The target is the mycothiol-dependent maleylpyruvate isomerase metal-binding domain-containing protein from Micrococcales.

Target sequence: MDISALHTATEQLASYLSEVTSGDLTSPTPCEEWDVKNLYHHLLDENLAFAQALTGAPRAPDASPDFASVPPAGDMAHHGFDHAYRRTARDMEDAFASTDDESQVREVPGVPGARSIDDLYGMQLCDTVIHTWDLARTLGFEWEVDPTVAALVLRRLELLPGSARGTGKAFGQVRHAVTPDRSTIERILILSGRTPDE

Starting minibinder: MTREELRALYDVLEQALHVVRKRRRAYNRERMEAEKRRRRGGDGAPEDEEIEAALDALSEIVLPIIQPLKDQMDEVRAELEALS

Modelled complex:
Amino acid sequence: MDISALHTATEQLASYLSEVTSGDLTSPTPCEEWDVKNLYHHLLDENLAFAQALTGAPRAPDASPDFASVPPAGDMAHHGFDHAYRRTARDMEDAFASTDDESQVREVPGVPGARSIDDLYGMQLCDTVIHTWDLARTLGFEWEVDPTVAALVLRRLELLPGSARGTGKAFGQVRHAVTPDRSTIERILILSGRTPDE
Amino acid sequence: MTREELRALYDVLEQALHVVRKRRRAYNRERMEAEKRRRRGGDGAPEDEEIEAALDALSEIVLPIIQPLKDQMDEVRAELEALS
């Protein structure tokens, strides 16, 4: 597990979240059925769920990761949308960093079955990078990925079994050919079920 | 200023920032679309290159407006936190 690469990925997503205003919250994203508000809450919920599952500790006092413990949308604007994301991302990163045996198995709410900590790391790294594209596309930013992060994500996506794809899965079905002339970025998008820039 | 007044000021600043950013994002989308047309055309689309340059220049005009708004919002946020 490369925790520095994970941190690079989460900080890039945080920098895009720092550009979000309250007026963006209802903008649709490339994730069908999700506006920016839904995507944002999904990102917070995942960070919290992964951090808790990796530590093996009981949940904090009856708090599930939910939007009631995040400031209301107006208050989120007053603190910046990146603030809560960075806090939850740090907790998740520290949980991965404190792991000595990445072959150990954990159950994470919303992830079918028990997964090795190494698999959970790969899922979270890919999810972070891919949702950064979803946000960048929505906000009109160019999407750039650190080359080390891109290589790690591409390798994980290439090993992903077809049973992990499709409706209700972490990644959509692959709809485009991955040809030798595709860039690393285009390969990541295709293998995540997205469509490269057309 | 009271907490209520600071929140109202923050909301006005954020609305102004949103309008300016939304305009800049629209220009960036048009630039990306012009770049895609130029790439698919393979060559000799000087109109697309001029469009790209014009949109870049327009985006650069908007950026100096954004930073002062962000700075004022940061100051208001710091005062709100001090009242908490």

Every structure, gain, loss and tie described here was computed rather than measured.

## Mutant 1

The first mutant combined R7Y, E14D, N28D and D56K. The binder's Arg7 had paired with target Asp75 and hydrogen-bonded to His78, while its Glu14 lay against target Thr21 and Ser22. Binder Asn28 grazed target Gly140, and Asp56 had no steady partner.

The predicted verdict was a gain, making this the best design so far. Tyr7 gave up the salt bridge and rested on target Gly74. The shorter Asp14 kept both hydrogen bonds to target Ser22, and binder His18 added one to target Asp24. No single substitution could take the credit.

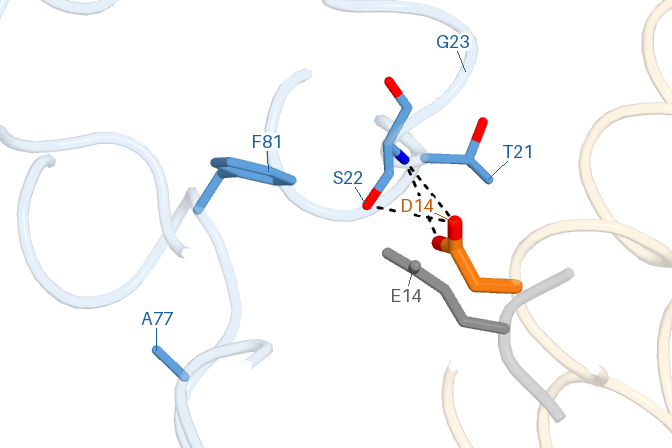
E14D near target Thr21, Ser22 and Gly23, with the old side chain gray, the new one orange and target residues blue. These views use one predicted model apiece and draw its polar contacts as dashes; some don't hold up in repeat predictions, and the text doesn't count them.

## Mutant 2

Next came R3L, D11Q and R21H. Binder Arg3 had brushed target His78, Asp11 had touched target Ala73, and Arg21 had formed a salt bridge with target Glu19.

This variant showed poorer predicted binding and was dropped. Leu3 and Gln11 found no steady partners. His21 still reached the backbone of target Glu19 but lost the salt bridge, a plausible cost of using a mostly uncharged side chain.

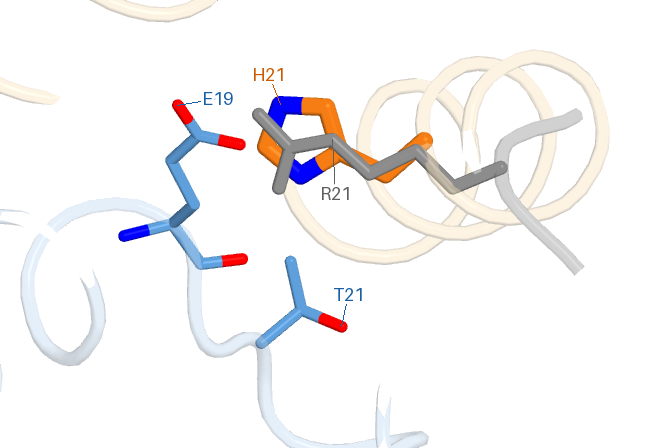
R21H beside target Glu19 and Thr21.

## Mutant 3

This mutant carried D11K, H18N, R40Q and S84N. Binder His18 had lain across target Thr21, Gly23 and Asp24, hydrogen-bonding to the first and last. Binder Asp11, Arg40 and Ser84 had met target Ala73, Glu198 and, faintly, His78, respectively.

The computed outcome for target engagement was a loss, and the mutant was set aside. No reliable pose emerged. Asparagine may have covered too little of the histidine's patch, though the other substitutions could have contributed.

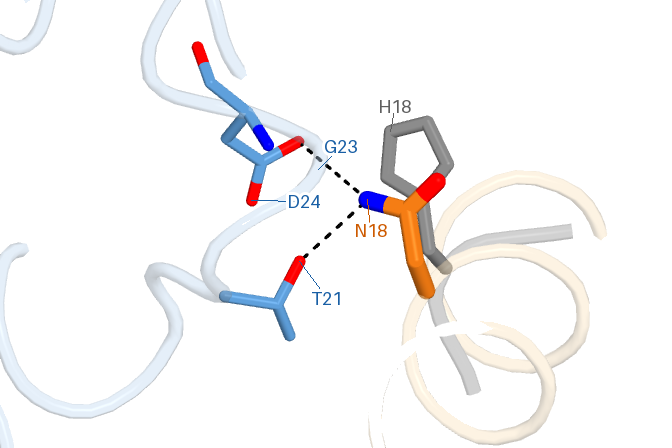
H18N near target Thr21, Gly23 and Asp24.

## Mutant 4

H18W returned to that patch, alongside R21K, K70T and L80M. Binder Arg21 and Lys70 had both paired with target Glu19, and Leu80 had leaned on target His78.

For this binder, the set was predicted to be binding-neutral, and it was not kept. Trp18 covered the same three residues and hydrogen-bonded to the backbone of target Gly23, while Met80 stayed on target His78. Thr70 lost its contact with target Glu19, but Lys21 preserved a salt bridge, suggesting that one positive side chain could replace another there.

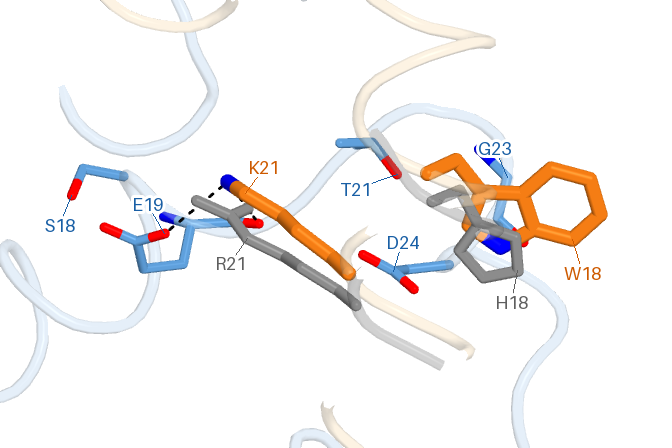
H18W and R21K among target Glu19, Thr21, Gly23 and Asp24.

## Mutant 5

Y7M, D14N and H18Y altered the binder residues that had touched target Gly74, the Thr21–Ser22 pair and the patch around Gly23, respectively.

With these substitutions, predicted affinity fell sharply, leaving no dependable pose and nothing to carry forward. Since the tryptophan mutant had been tolerated, bulk at binder position 18 was an unlikely explanation on its own. Asn14 may have been a poorer hydrogen-bond partner for target Ser22 than the charged aspartate.

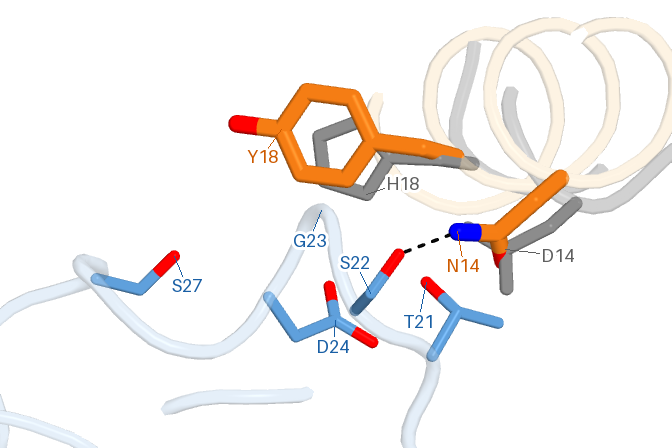
H18Y and D14N near target Thr21, Ser22, Gly23 and Asp24.

## Mutant 6

D28N restored the starting residue, accompanied by R40A and R77Q. Binder Asp28 had lacked a steady contact, Arg40 had paired with target Glu198, and Arg77 had rested on target His78.

Against the target, this form was predicted to outperform the best design so far, and it took over. Gln77 touched both target His78 and His79, and Asn28 grazed target Gly140. Binder Arg25 and Arg29 regained backbone hydrogen bonds to target Glu19 and Thr138, respectively. These gains may have outweighed the salt bridge lost with Arg40.

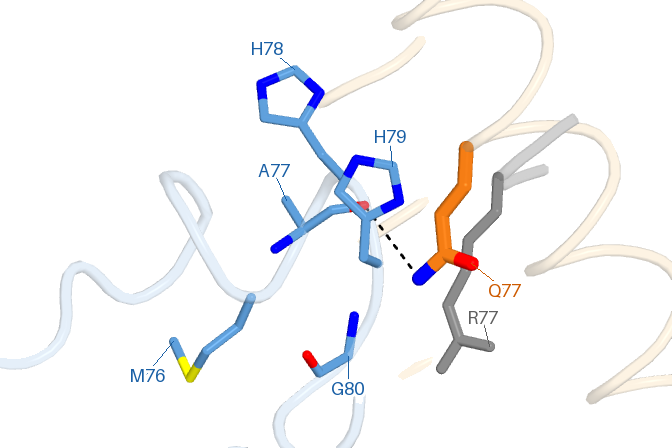
R77Q beside target His78 and His79.

## Mutant 7

R39K alone replaced a binder arginine that had no lasting contact with the target.

The computed verdict was neutral, and Arg39 stayed. Lysine made no steady contact either, as might be expected of a charge-preserving swap outside the interface.

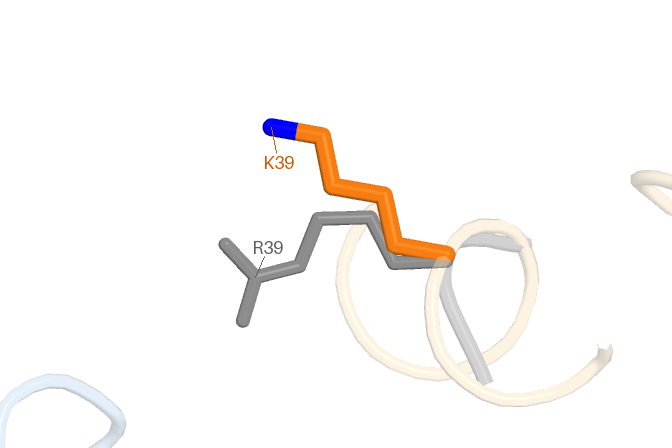
R39K, with the old binder overlaid on the new pose and no target residue close enough to draw.

## Mutant 8

This mutant combined R21H, R25L and Q77D. Binder Arg25 had paired with target Asp24 and hydrogen-bonded to the backbones of Glu19 and Leu139. Binder Arg21 had paired with target Glu19, and Gln77 had touched target His78 and His79.

The variant showed much poorer predicted binding and was discarded. Its pose was uncertain, but removing two positive charges from an acidic patch was a likely cause. Leucine's side chain also could not supply arginine's hydrogen bonds.

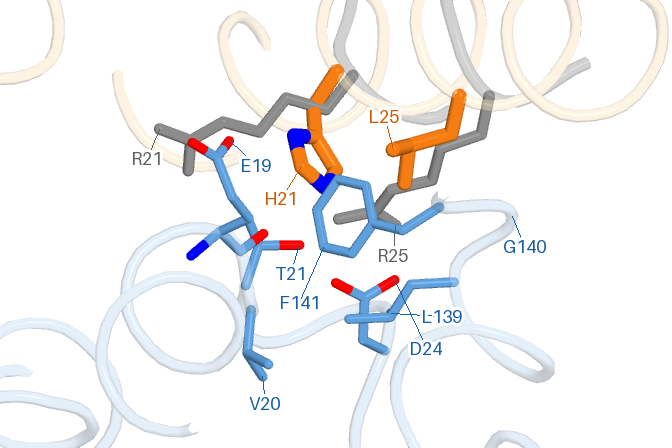
R25L and R21H near target Glu19, Asp24 and Leu139.

## Mutant 9

R25Q came with M32I, E35F and E81D. Binder Arg25 had linked target Glu19, Asp24 and Leu139, and Met32 had lain on target Gly140 and Glu142. Binder Glu35 had sat near the like-charged target Glu142, and Glu81 had hydrogen-bonded to target His79.

The predicted outcome was a large loss, so none was kept. The complex could not be modelled with confidence. Glutamine can donate hydrogen bonds but lacks arginine's charge and reach, which may have mattered here.

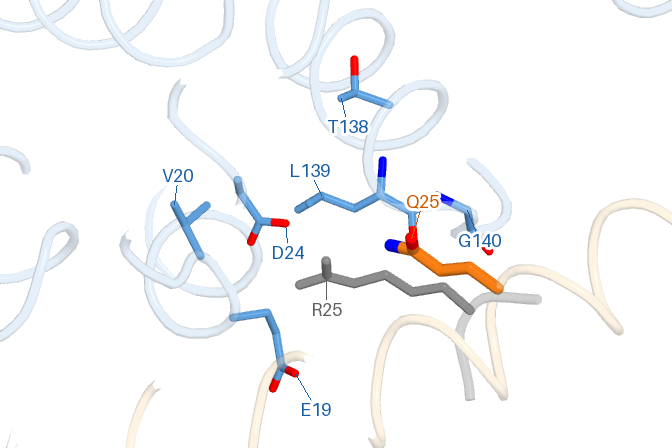
R25Q, overlaid on the earlier design's pose, near target Glu19, Asp24 and Leu139.

## Mutant 10

L63E put a charge on the binder's second helix, where leucine had made no steady target contact.

For this binder, the substitution was binding-neutral in the prediction, and Leu63 remained. Glu63 also stayed clear of the target. A salt bridge appeared between binder Arg24 and target Glu19, without any evident benefit.

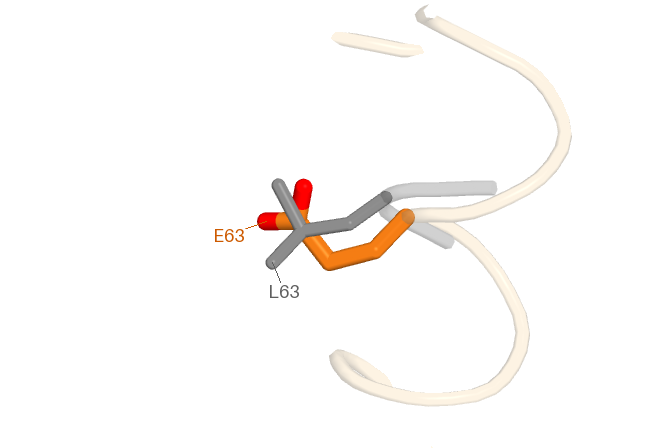
L63E, with no target residue near enough to draw.

## Mutant 11

Here R25Q was joined by D11Y and K36N. Binder Arg25 had held its salt bridge to target Asp24, Lys36 had touched target Asp197, and Asp11 had no steady partner at this stage.

Once the binder was modified, its predicted affinity dropped steeply, and the mutant was rejected. Again there was no trustworthy pose. The same result with different companions strengthened the suspicion that Arg25 was an anchor.

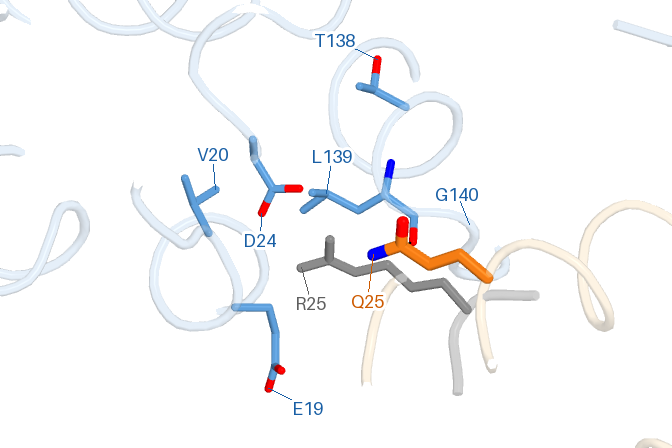
R25Q near target Glu19, Asp24, Thr138 and Leu139.

## Mutant 12

Q15A, K22V, E49A and I65V each shortened a binder side chain that had no regular contact with the target.

This form was predicted to perform better than the best design so far and replaced it. The new residues stayed out of the interface, but binder Leu17 settled on target Thr21, and Arg21 reached the backbone of target Ser18. Any benefit was probably indirect, perhaps through helix stability or packing.

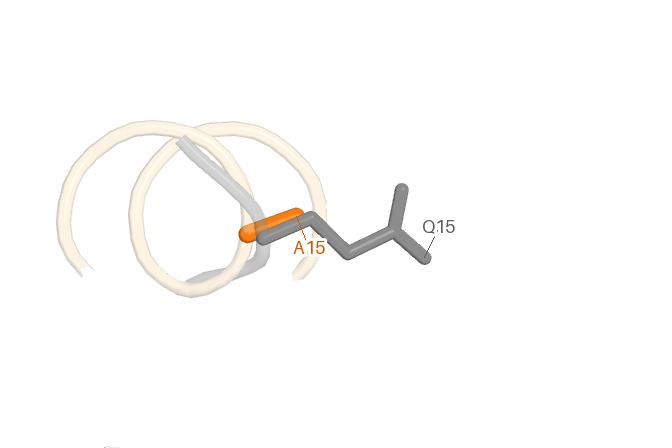
Q15A, with no target residue within drawing range.

## Mutant 13

P46A changed a proline in the binder's second helix that had made no steady target contact.

The predicted verdict was a gain, and this became the best design so far. Ala46 stayed off the target, yet binder Arg24 now paired with target Glu19 and touched Phe141, while binder Asn28 hydrogen-bonded to the backbone of target Gly140. The two contacts gained in the previous mutant disappeared, as did binder Arg25's bond to the target Glu19 backbone. Freeing the backbone from proline's ring may have let the helices settle differently.

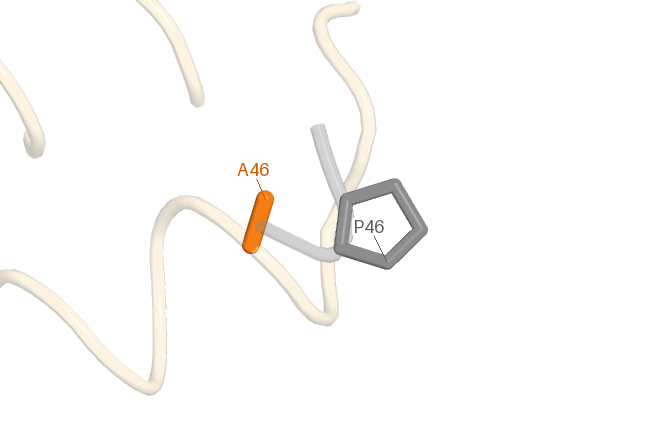
P46A, with the old binder overlaid on the new pose and no target residue close enough to draw.

## Mutant 14

Of the binder residues changed by E33A, K36R and E47L, only Lys36 had a steady partner, target Glu198.

The variant showed essentially unchanged predicted binding and was not adopted. Arg36 touched both target Asp197 and Glu198, while Ala33 and Leu47 stayed clear. Extra contact with the target's tail apparently added little.

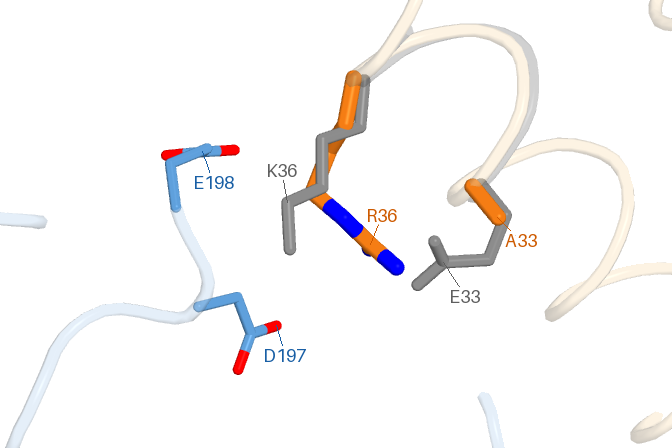
K36R and E33A, shown with target Asp197 and Glu198.

## Mutant 15

This mutant carried D14Q, L17T, R21Q and R24D. Binder Asp14 had hydrogen-bonded to target Ser22, Leu17 had skimmed target Thr21, and Arg21 and Arg24 had both paired with target Glu19.

The computed outcome was a severe loss, and the set was abandoned. No convincing pose was found. Removing both arginines and adding an acid probably made target Glu19 an unwelcome neighbor, and losing the charge at binder position 14 may have compounded this.

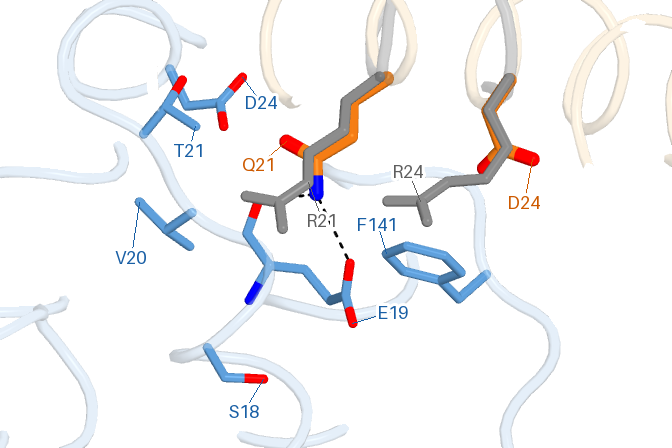
R21Q and R24D near target Glu19, Asp24 and Phe141.

## Mutant 16

Y7K, R21E and D48N came next. Binder Tyr7 had by now rested on target His78, Arg21 had paired with target Glu19, and Asp48 had no steady partner.

For this binder, the trio was predicted to hinder binding, so it was dropped. Lys7 still touched target His78, but Glu21 faced target Glu19 with a like charge, the likeliest source of the loss. Binder Lys70 formed a salt bridge with that glutamate, perhaps softening the effect, while Met32 slipped off target Gly140 and Phe141.

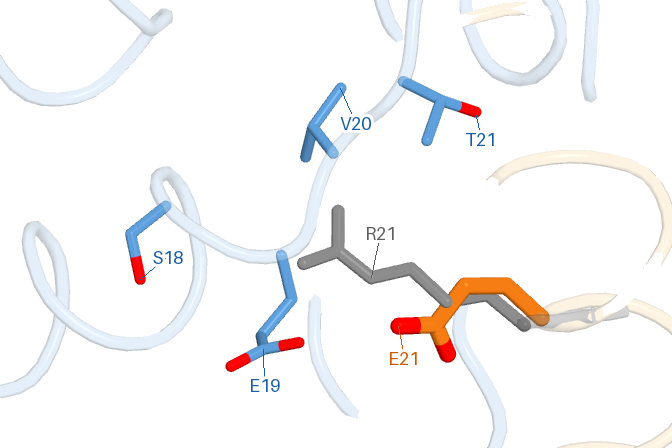
R21E near target Ser18, Glu19 and Thr21.

## Mutant 17

This mutant combined Y7L, M32W, E35H and Q77H. Binder Tyr7 and Gln77 had touched target His78 and His79, respectively. Binder Met32 had spanned target Gly140 through Glu142, with Glu35 close to the latter's negative charge.

With these substitutions, predicted affinity fell heavily, and none was retained. Leu7 and His35 had no steady contacts, Trp32 shifted to target Arg137, and binder Arg29 lost its hold on target Arg137, Thr138 and Gly140. His77 gained backbone hydrogen bonds to target His78, His79 and Gly80, evidently too little to compensate. The bulky tryptophan may have disturbed the fit along the Gly140 loop.

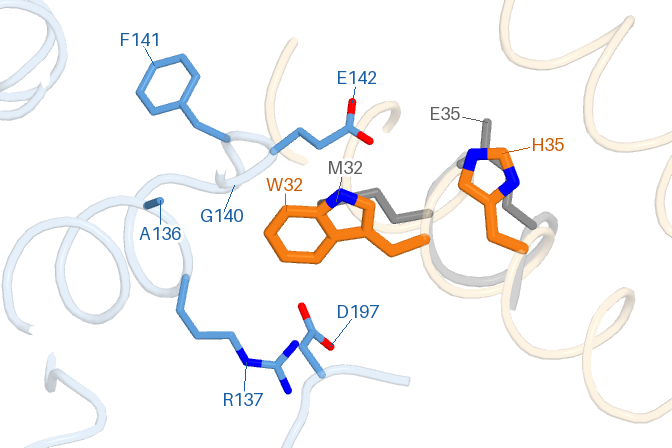
M32W and E35H near target Arg137, Gly140, Phe141 and Glu142.

## The final design

Mutant 13 was the overall best, with a confidently modelled interface and far better predicted binding than the start. It carried R7Y, E14D, Q15A, K22V, R40A, P46A, E49A, D56K, I65V and R77Q.

Final sequence: MTREELYALYDVLDAALHVVRVRRRAYNRERMEAEKRRRAGGDGAAEDAEIEAALKALSEIVLPVIQPLKDQMDEVQAELEALS

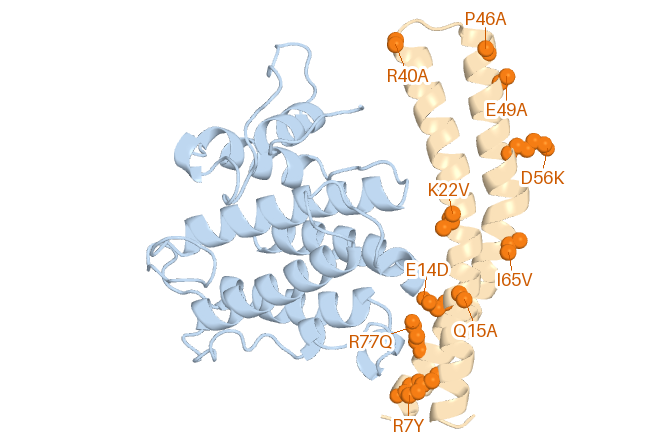
The final complex, with the target pale blue, the binder pale orange and side chains that differ from the start as orange spheres.

The predictions favor a first helix that presents positive side chains to target Glu19 and Asp24: arginine or lysine at binder position 21, and arginines at 24 and 25. Nearby, they favor aspartate at 14 for target Ser22, and histidine at 18 across target Thr21, Gly23 and Asp24, with tryptophan tolerated.

Along target Arg137 through Glu142, the favored binder offers backbone hydrogen bonds from Asn28 and Arg29, a flexible Met32 for packing, and Arg31 to pair with Glu142. Around target Ala77 through His79, it places Tyr7, Tyr10, Asp11, Gln77 and Leu80. A salt bridge to the target's tail appears dispensable, while changes away from the interface, such as P46A, can help.

The predictions argue against neutral or acidic residues at binder positions 21 and 25, amides at 14, and branched or bulky replacements for Met32. Those substitutions were always tested alongside others, so each warning remains an inference.